# Antibody variants against the flagellar chaperone FliS

The target was FliS from Desulfovibrionales, a secretion chaperone that binds flagellin before export. The site lay on its helices, where hydrophobic side chains mixed with polar and charged ones.

Target sequence: MYSNAARAYFSTKVNTTSQEELVVMLFEAAIKFLEQAKIKIEEKDYQEKGNAISKTLDIIAELDSSLNTERGGEVAQNLHALYQFCQSRLLMANLKMDVQIIDEVIGMLKEVGSAFAEVIQSQKLK

Starting antibody Fv: VH: QVQLVQSGAEVKKPGASVKVSCKAFGYNFTGYYIHWVRQAPGQGLEWVGWISPSGDTTRYAQKFQGRVTMTRDTSISTAYMELSRLRSDDTAVYYCARTPLGPFFGMDSWGQGTMVTVSS VL: DIQMTQSPSSVSASVGDRVTIACQASQYIDNYLNWYQQRPGKAPQLLIYAASKLQSGVPSRFSGSGSGTDFTLTINSLQPEDFATYYCQQLWYYPSTFGGGTKLEIK

Computed backbone of the complex, before any changes:
Amino acid sequence: MYSNAARAYFSTKVNTTSQEELVVMLFEAAIKFLEQAKIKIEEKDYQEKGNAISKTLDIIAELDSSLNTERGGEVAQNLHALYQFCQSRLLMANLKMDVQIIDEVIGMLKEVGSAFAEVIQSQKLK
Amino acid sequence: QVQLVQSGAEVKKPGASVKVSCKAFGYNFTGYYIHWVRQAPGQGLEWVGWISPSGDTTRYAQKFQGRVTMTRDTSISTAYMELSRLRSDDTAVYYCARTPLGPFFGMDSWGQGTMVTVSS
Amino acid sequence: DIQMTQSPSSVSASVGDRVTIACQASQYIDNYLNWYQQRPGKAPQLLIYAASKLQSGVPSRFSGSGSGTDFTLTINSLQPEDFATYYCQQLWYYPSTFGGGTKLEIK
């Protein structure tokens, strides 16, 4: 399920940015929605917590569906496994209201997003 | 050839500290978590913790919290584990191992191990 | 902490035999379980990840199955080089925990 506002925003950015930069922006958006979910758990706003987690799941599904696991080799297969793990952990976090699981997923998304950003930086220096 | 090469054996007194190094070869070090696992003589495997690819995040087993510090230096592709306030029951072989992208993957490459002996 | 119970603690078998090693988690861990082989004096080596997926370079006589709490490592047509200790590991909860090991001795 896609967020209409997020798709509109990234459609504009795709016209002016590379595909690698779009991926980084998706990671950043997912992390921001997860930070919101943590806040909403603490506020006991379970509807908005569910909405924030659902938006994150939509972004992860988009990232996963864009992988070419047949041609991307081990890295693409490992990213697919990471995305599946994150989805499983977020469903558990949503059910149990578990902020520590959300922090775990944020950490993993930050590590992967930083790796993509380093590739973009390295390509600019070449 | 992926390889993790650890520092040499150490003999320490109780109360001292030890710092073990783990140097990576043959892969992009920055894409992997580094785990530390120990094995007391004749015993099974015990997870100590991990450090994230960037080095910004660590996770330690609760029994080591407050005594262990894991760091990494990406410029020389090296991870470190420092264990302080050593006791005789810290005597073990300490292994480093890597996982890609997330800590839940299999540890697909291991260092040769570093024997740390703590004798009173 | 999640307790991982391996059985048997040791087994003696002949070349060509089929050997089965069990691992039981004290709580549900989905399929986030690995199997390792450790030869004497050596570091562990990954055999199976995600309960059933064979690591690259591992002979096809090794297989893993199970999900939830009950897992099995199977070695078909046992070879002399399979003399080792085998460990399971769960990765769903912190701290990550290993089974107590199964020592496989070849007659």

All structures and binding outcomes described here came from computation, and none was measured. Residues were numbered sequentially along each chain, and antibody residues are marked heavy or light.

## Heavy S52→N + P53→Y

With heavy S52→N + P53→Y, predicted binding dropped below that of the start. Both mutations enlarged side chains in CDR-H2. Neither antibody could be placed reliably on the target, so contacts offered no explanation.

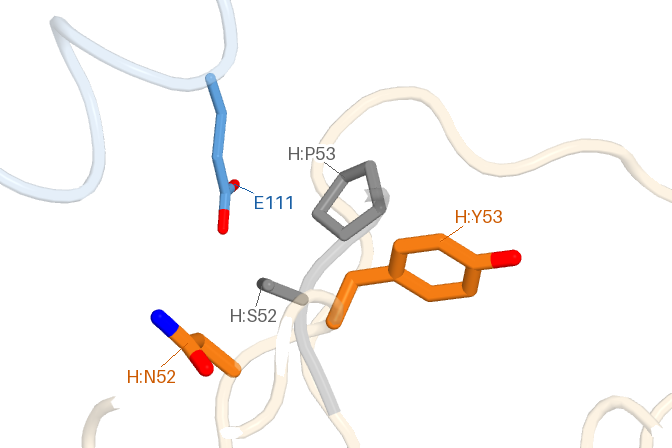
Heavy S52→N + P53→Y near target E111, with old side chains in gray, new ones in orange and target residues in blue. Throughout, dashed lines are the polar contacts of just the one model drawn; the discussion ignores those that don't recur across predictions.

## Heavy T57→Y + light I29→V

Per the model, heavy T57→Y + light I29→V probably enhanced recognition greatly. The antibody now adopted a well-defined pose, with heavy Y57 in CDR-H2 resting against target G107 and E111. Glycine leaves a helix surface open to a broad ring, which may explain the gain. Light V29 in CDR-L1 made no lasting target contact, but an indirect contribution could not be excluded. Both mutations were carried forward.

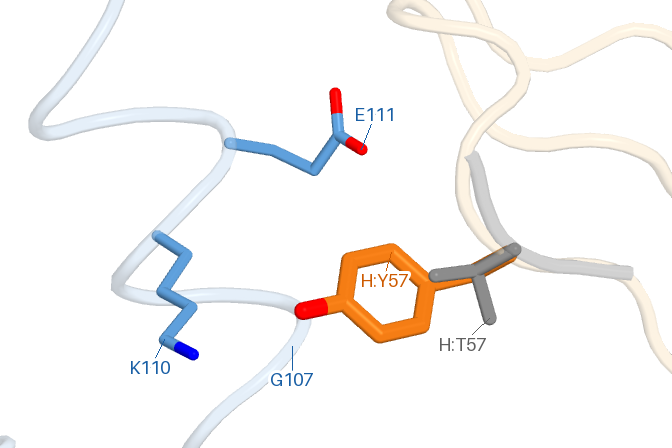
Heavy T57→Y beside target G107, K110 and E111, with the old binder laid onto the new pose.

## Heavy N28→D + S52→A

Heavy N28→D + S52→A was likely a major setback relative to the best design so far. Heavy S52 had hydrogen-bonded to target E111, whereas alanine, lacking the hydroxyl, only lay against it. The lost bond was a plausible cause, although the CDR-H1 mutation at heavy 28, which had no stable target contact before or after, was not tested separately.

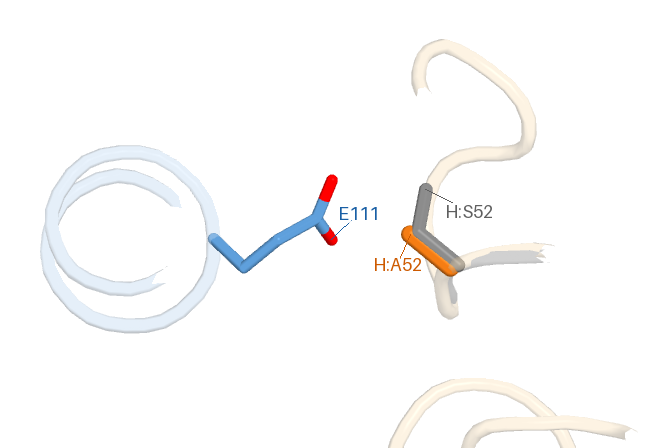
Heavy S52→A beside target E111.

## Heavy L101→M + F104→W

Introducing heavy L101→M + F104→W gave much looser predicted binding. In CDR-H3, heavy L101 had lain against target N78 and L79, and heavy F104 among target A81, L82, F85 and M108. The variant had no dependable pose, suggesting that this patch required a particular shape as well as hydrophobicity.

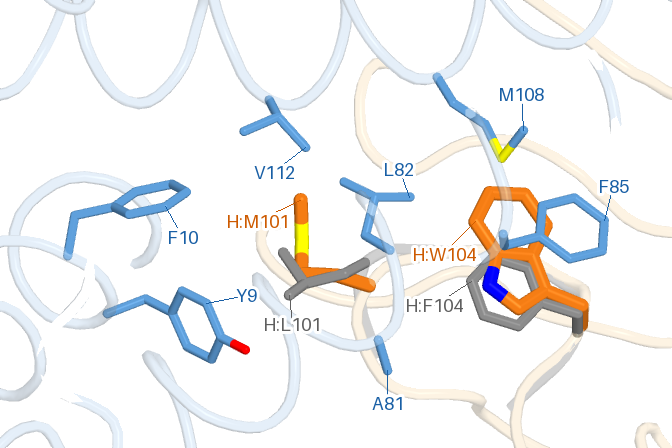
Heavy L101→M + F104→W laid onto the earlier design's pose, near target A81, L82, F85 and M108.

## Heavy Y32→Q + light Y32→W

The computed affinity of heavy Y32→Q + light Y32→W came out far behind the best design so far. Either ring at light 32 met target F85, and neither residue at heavy 32 engaged the target consistently. Heavy F29 gained contacts with target V75, F116 and V119, hinting at a rearrangement, but the contacts did not explain the loss.

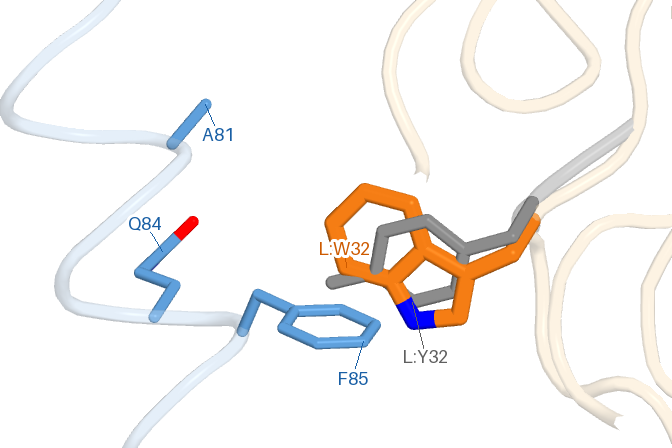
Light Y32→W beside target A81, Q84 and F85.

## Heavy F104→L

The heavy F104→L variant showed sharply reduced binding in the model. Phenylalanine had spanned target A81, L82, F85 and M108, whereas leucine left the pose uncertain. This single mutation isolated the position's importance, suggesting that a smaller, branched side chain could not replace the flat ring.

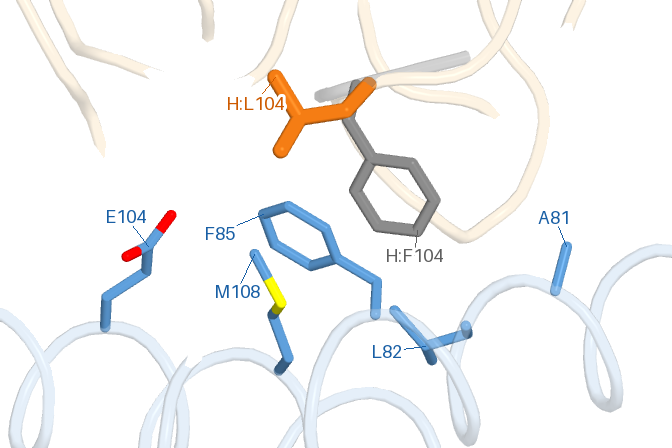
Heavy F104→L among target A81, L82, F85, E104 and M108.

## Heavy S54→Y + light Y94→N

When heavy S54→Y + light Y94→N was tried, modelled binding fell steeply. Tyrosine at heavy 54 kept the backbone hydrogen bond to target E111 but lost serine's other bond to it, while reaching target S114 and hydrogen-bonding to E118. In CDR-L3, light 94 lost a glancing contact with target E104. Either mutation could have been responsible, and the added contacts did not compensate.

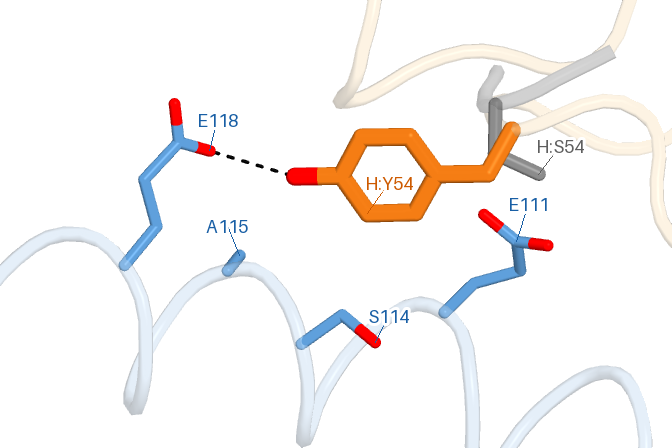
Heavy S54→Y beside target E111, S114, A115 and E118.

## Heavy F104→P + light W92→F

According to the model, heavy F104→P + light W92→F probably impaired recognition severely. Proline retained target L82 and F85 but lost A81 and M108. Light W92 had covered target F85, S88, R89 and M92, whereas phenylalanine held only R89, with the backbone hydrogen bond preserved. Shrinking both side chains presumably left too little hydrophobic surface buried.

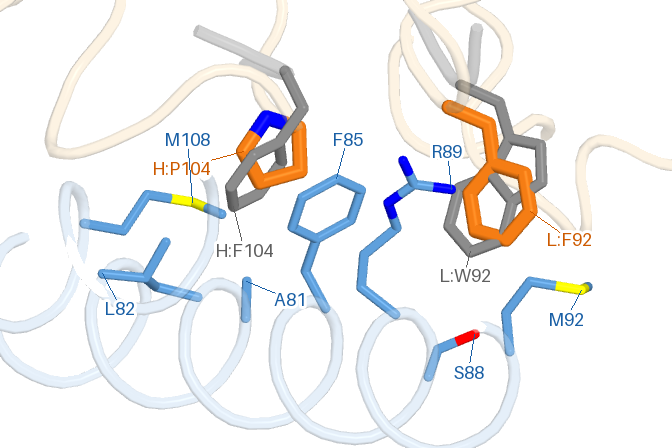
Heavy F104→P + light W92→F with target A81, L82, F85, S88, R89, M92 and M108.

## Light N31→S

Light N31→S was predicted to be a wash. Neither side chain at this CDR-L1 position made a persistent target contact, and the best design so far stayed unchanged.

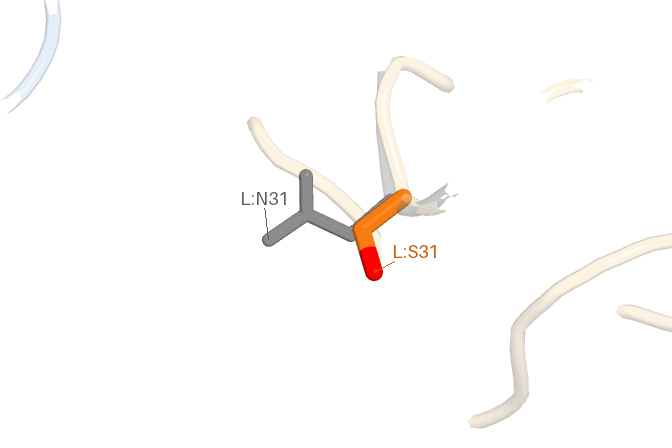
Light N31→S, with no target residue close enough to draw.

## Heavy L101→R + F104→Q

Introducing heavy L101→R + F104→Q led to far weaker predicted binding. Arginine exchanged leucine's contacts at target N78 and L79 for a salt bridge with E111 and a hydrogen bond to its backbone. Glutamine only grazed target A81, L82 and F85 and lost M108. The new polar bonds apparently could not replace the hydrophobic packing.

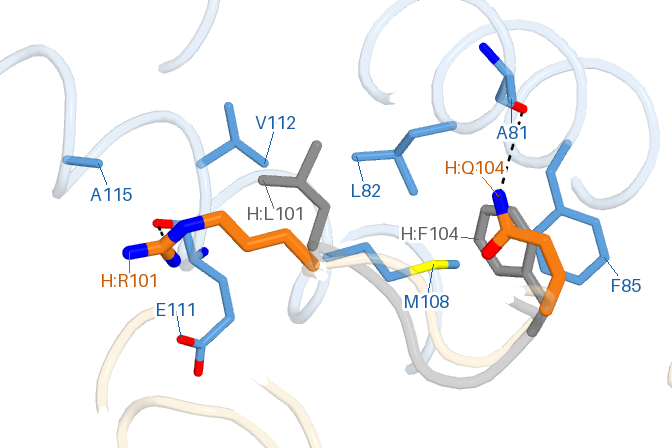
Heavy L101→R + F104→Q near target A81, L82, F85, M108 and E111.

## Light Y94→K

The modelled affinity of light Y94→K trailed the best design so far by a wide margin. Tyrosine had brushed target E104, so lysine might have formed a salt bridge, yet the variant had no reliable pose. Losing so faint a contact did not account for the decline.

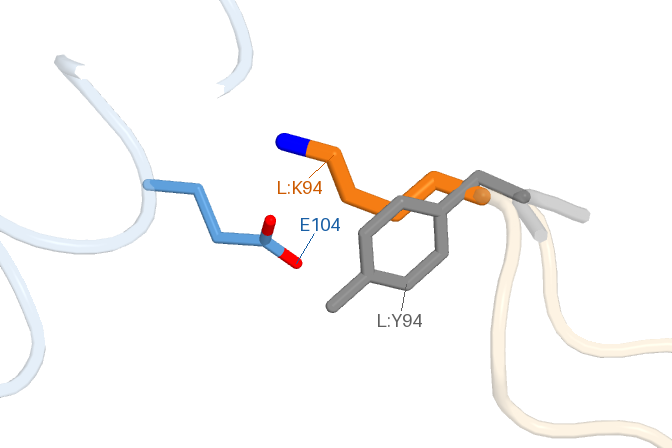
Light Y94→K beside target E104.

## Light N31→S + Y94→S

The light N31→S + Y94→S variant showed improved predicted binding, and both mutations were kept. Light S31 still had no stable target contact, while light 94 traded a marginal contact with target E104 for one with Q100. Because light N31→S alone had been neutral, light S94 probably supplied the gain, perhaps by suiting the loop's shape.

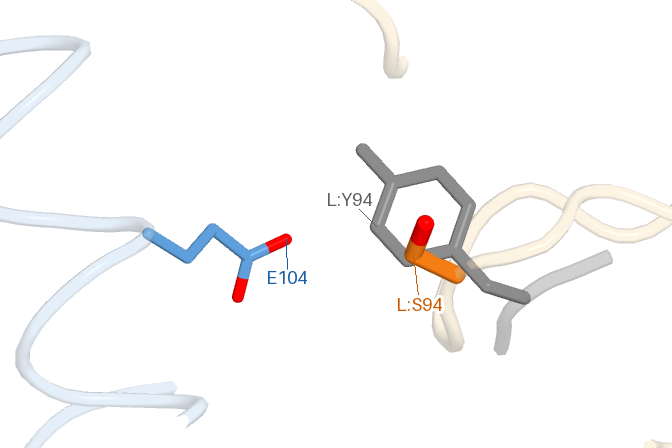
Light Y94→S beside target E104.

## Heavy P53→N + P100→Q

With heavy P53→N + P100→Q, binding dropped sharply, per the model. Heavy P53 had rested on target E111, and heavy P100 had skimmed target N78. The variant could not be placed with confidence, possibly because one or both prolines had held their loops in shape.

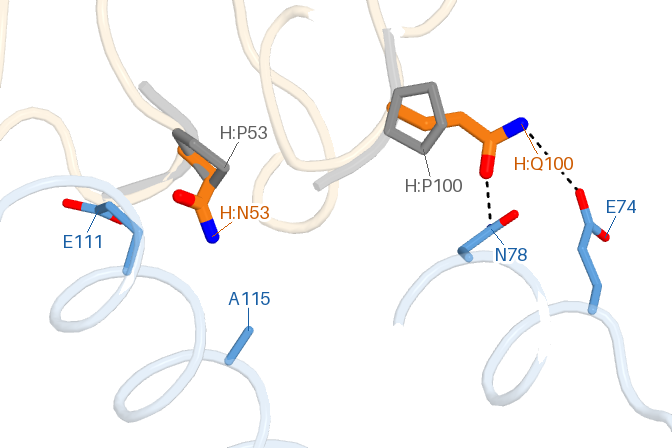
Heavy P53→N + P100→Q with target E74, N78, E111 and A115.

## Light L91→S

Per the model, light L91→S probably enhanced recognition, and it was carried forward. Leucine and serine at this CDR-L3 position both made only slight contact with target F85, so the contacts left the gain unexplained.

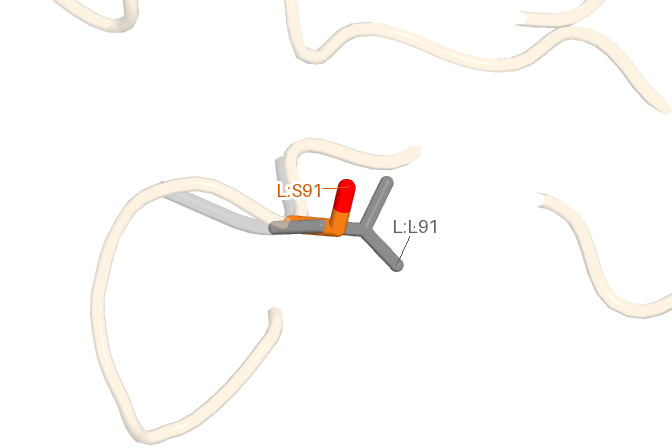
Light L91→S, with no target residue near enough to be shown.

## Heavy F104→I + light W92→D

Heavy F104→I + light W92→D was likely a large step backward. The two aromatic residues had flanked target F85, together covering a surface from A81 to M92 and across to M108. Without them no convincing pose emerged, plausibly because isoleucine fitted poorly and aspartate brought charge to a partly nonpolar patch.

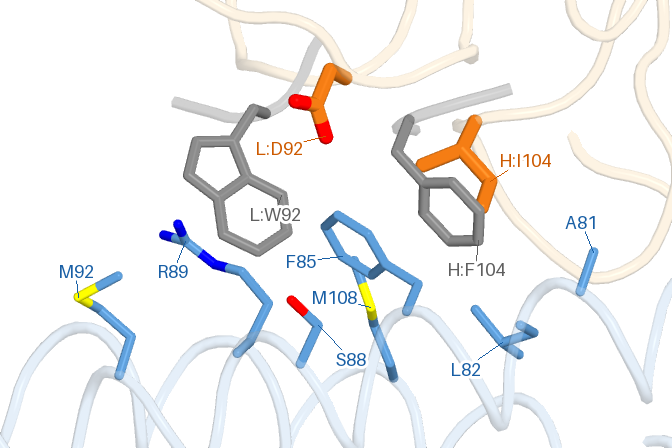
Heavy F104→I + light W92→D with target A81, L82, F85, S88, R89, M92 and M108.

## Heavy T57→Y + light I29→V + N31→S + L91→S + Y94→S

The best design overall combined these five mutations. It had a confidently modelled interface and was predicted to bind far better than the start.

Final sequence: VH: QVQLVQSGAEVKKPGASVKVSCKAFGYNFTGYYIHWVRQAPGQGLEWVGWISPSGDYTRYAQKFQGRVTMTRDTSISTAYMELSRLRSDDTAVYYCARTPLGPFFGMDSWGQGTMVTVSS VL: DIQMTQSPSSVSASVGDRVTIACQASQYVDSYLNWYQQRPGKAPQLLIYAASKLQSGVPSRFSGSGSGTDFTLTINSLQPEDFATYYCQQSWYSPSTFGGGTKLEIK

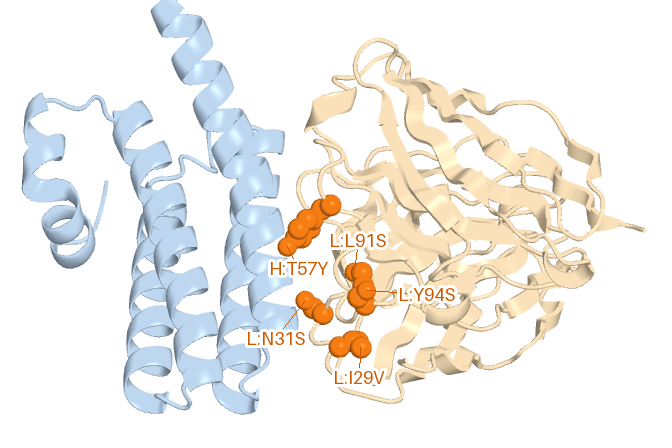
The whole final complex, with the target in pale blue, the binder in pale orange and side chains differing from the start as orange spheres.

The predictions favored aromatic coverage around target F85. Heavy 104 was best as phenylalanine, set among target A81, L82, F85 and M108, and every design replacing it fared much worse. Light W92 extended this coverage to target S88, R89 and M92, while heavy L101 covered N78 and L79, although neither was mutated alone. Heavy P100, P103 and F105 and light Y32 completed the patch.

Around target E111, the predictions favored small hydrogen-bonding serines at heavy 52 and 54, proline between them, and tyrosine at heavy 57 over target G107, all inferred from paired mutations. At the periphery, they preferred serine at light 91 and 94. They disfavored lysine at light 94, and designs that reshaped the central aromatics, made the hydrophobic contacts polar or removed heavy P53 and P100 together. Extra contacts elsewhere did not rescue the designs that gained them at the expense of this core.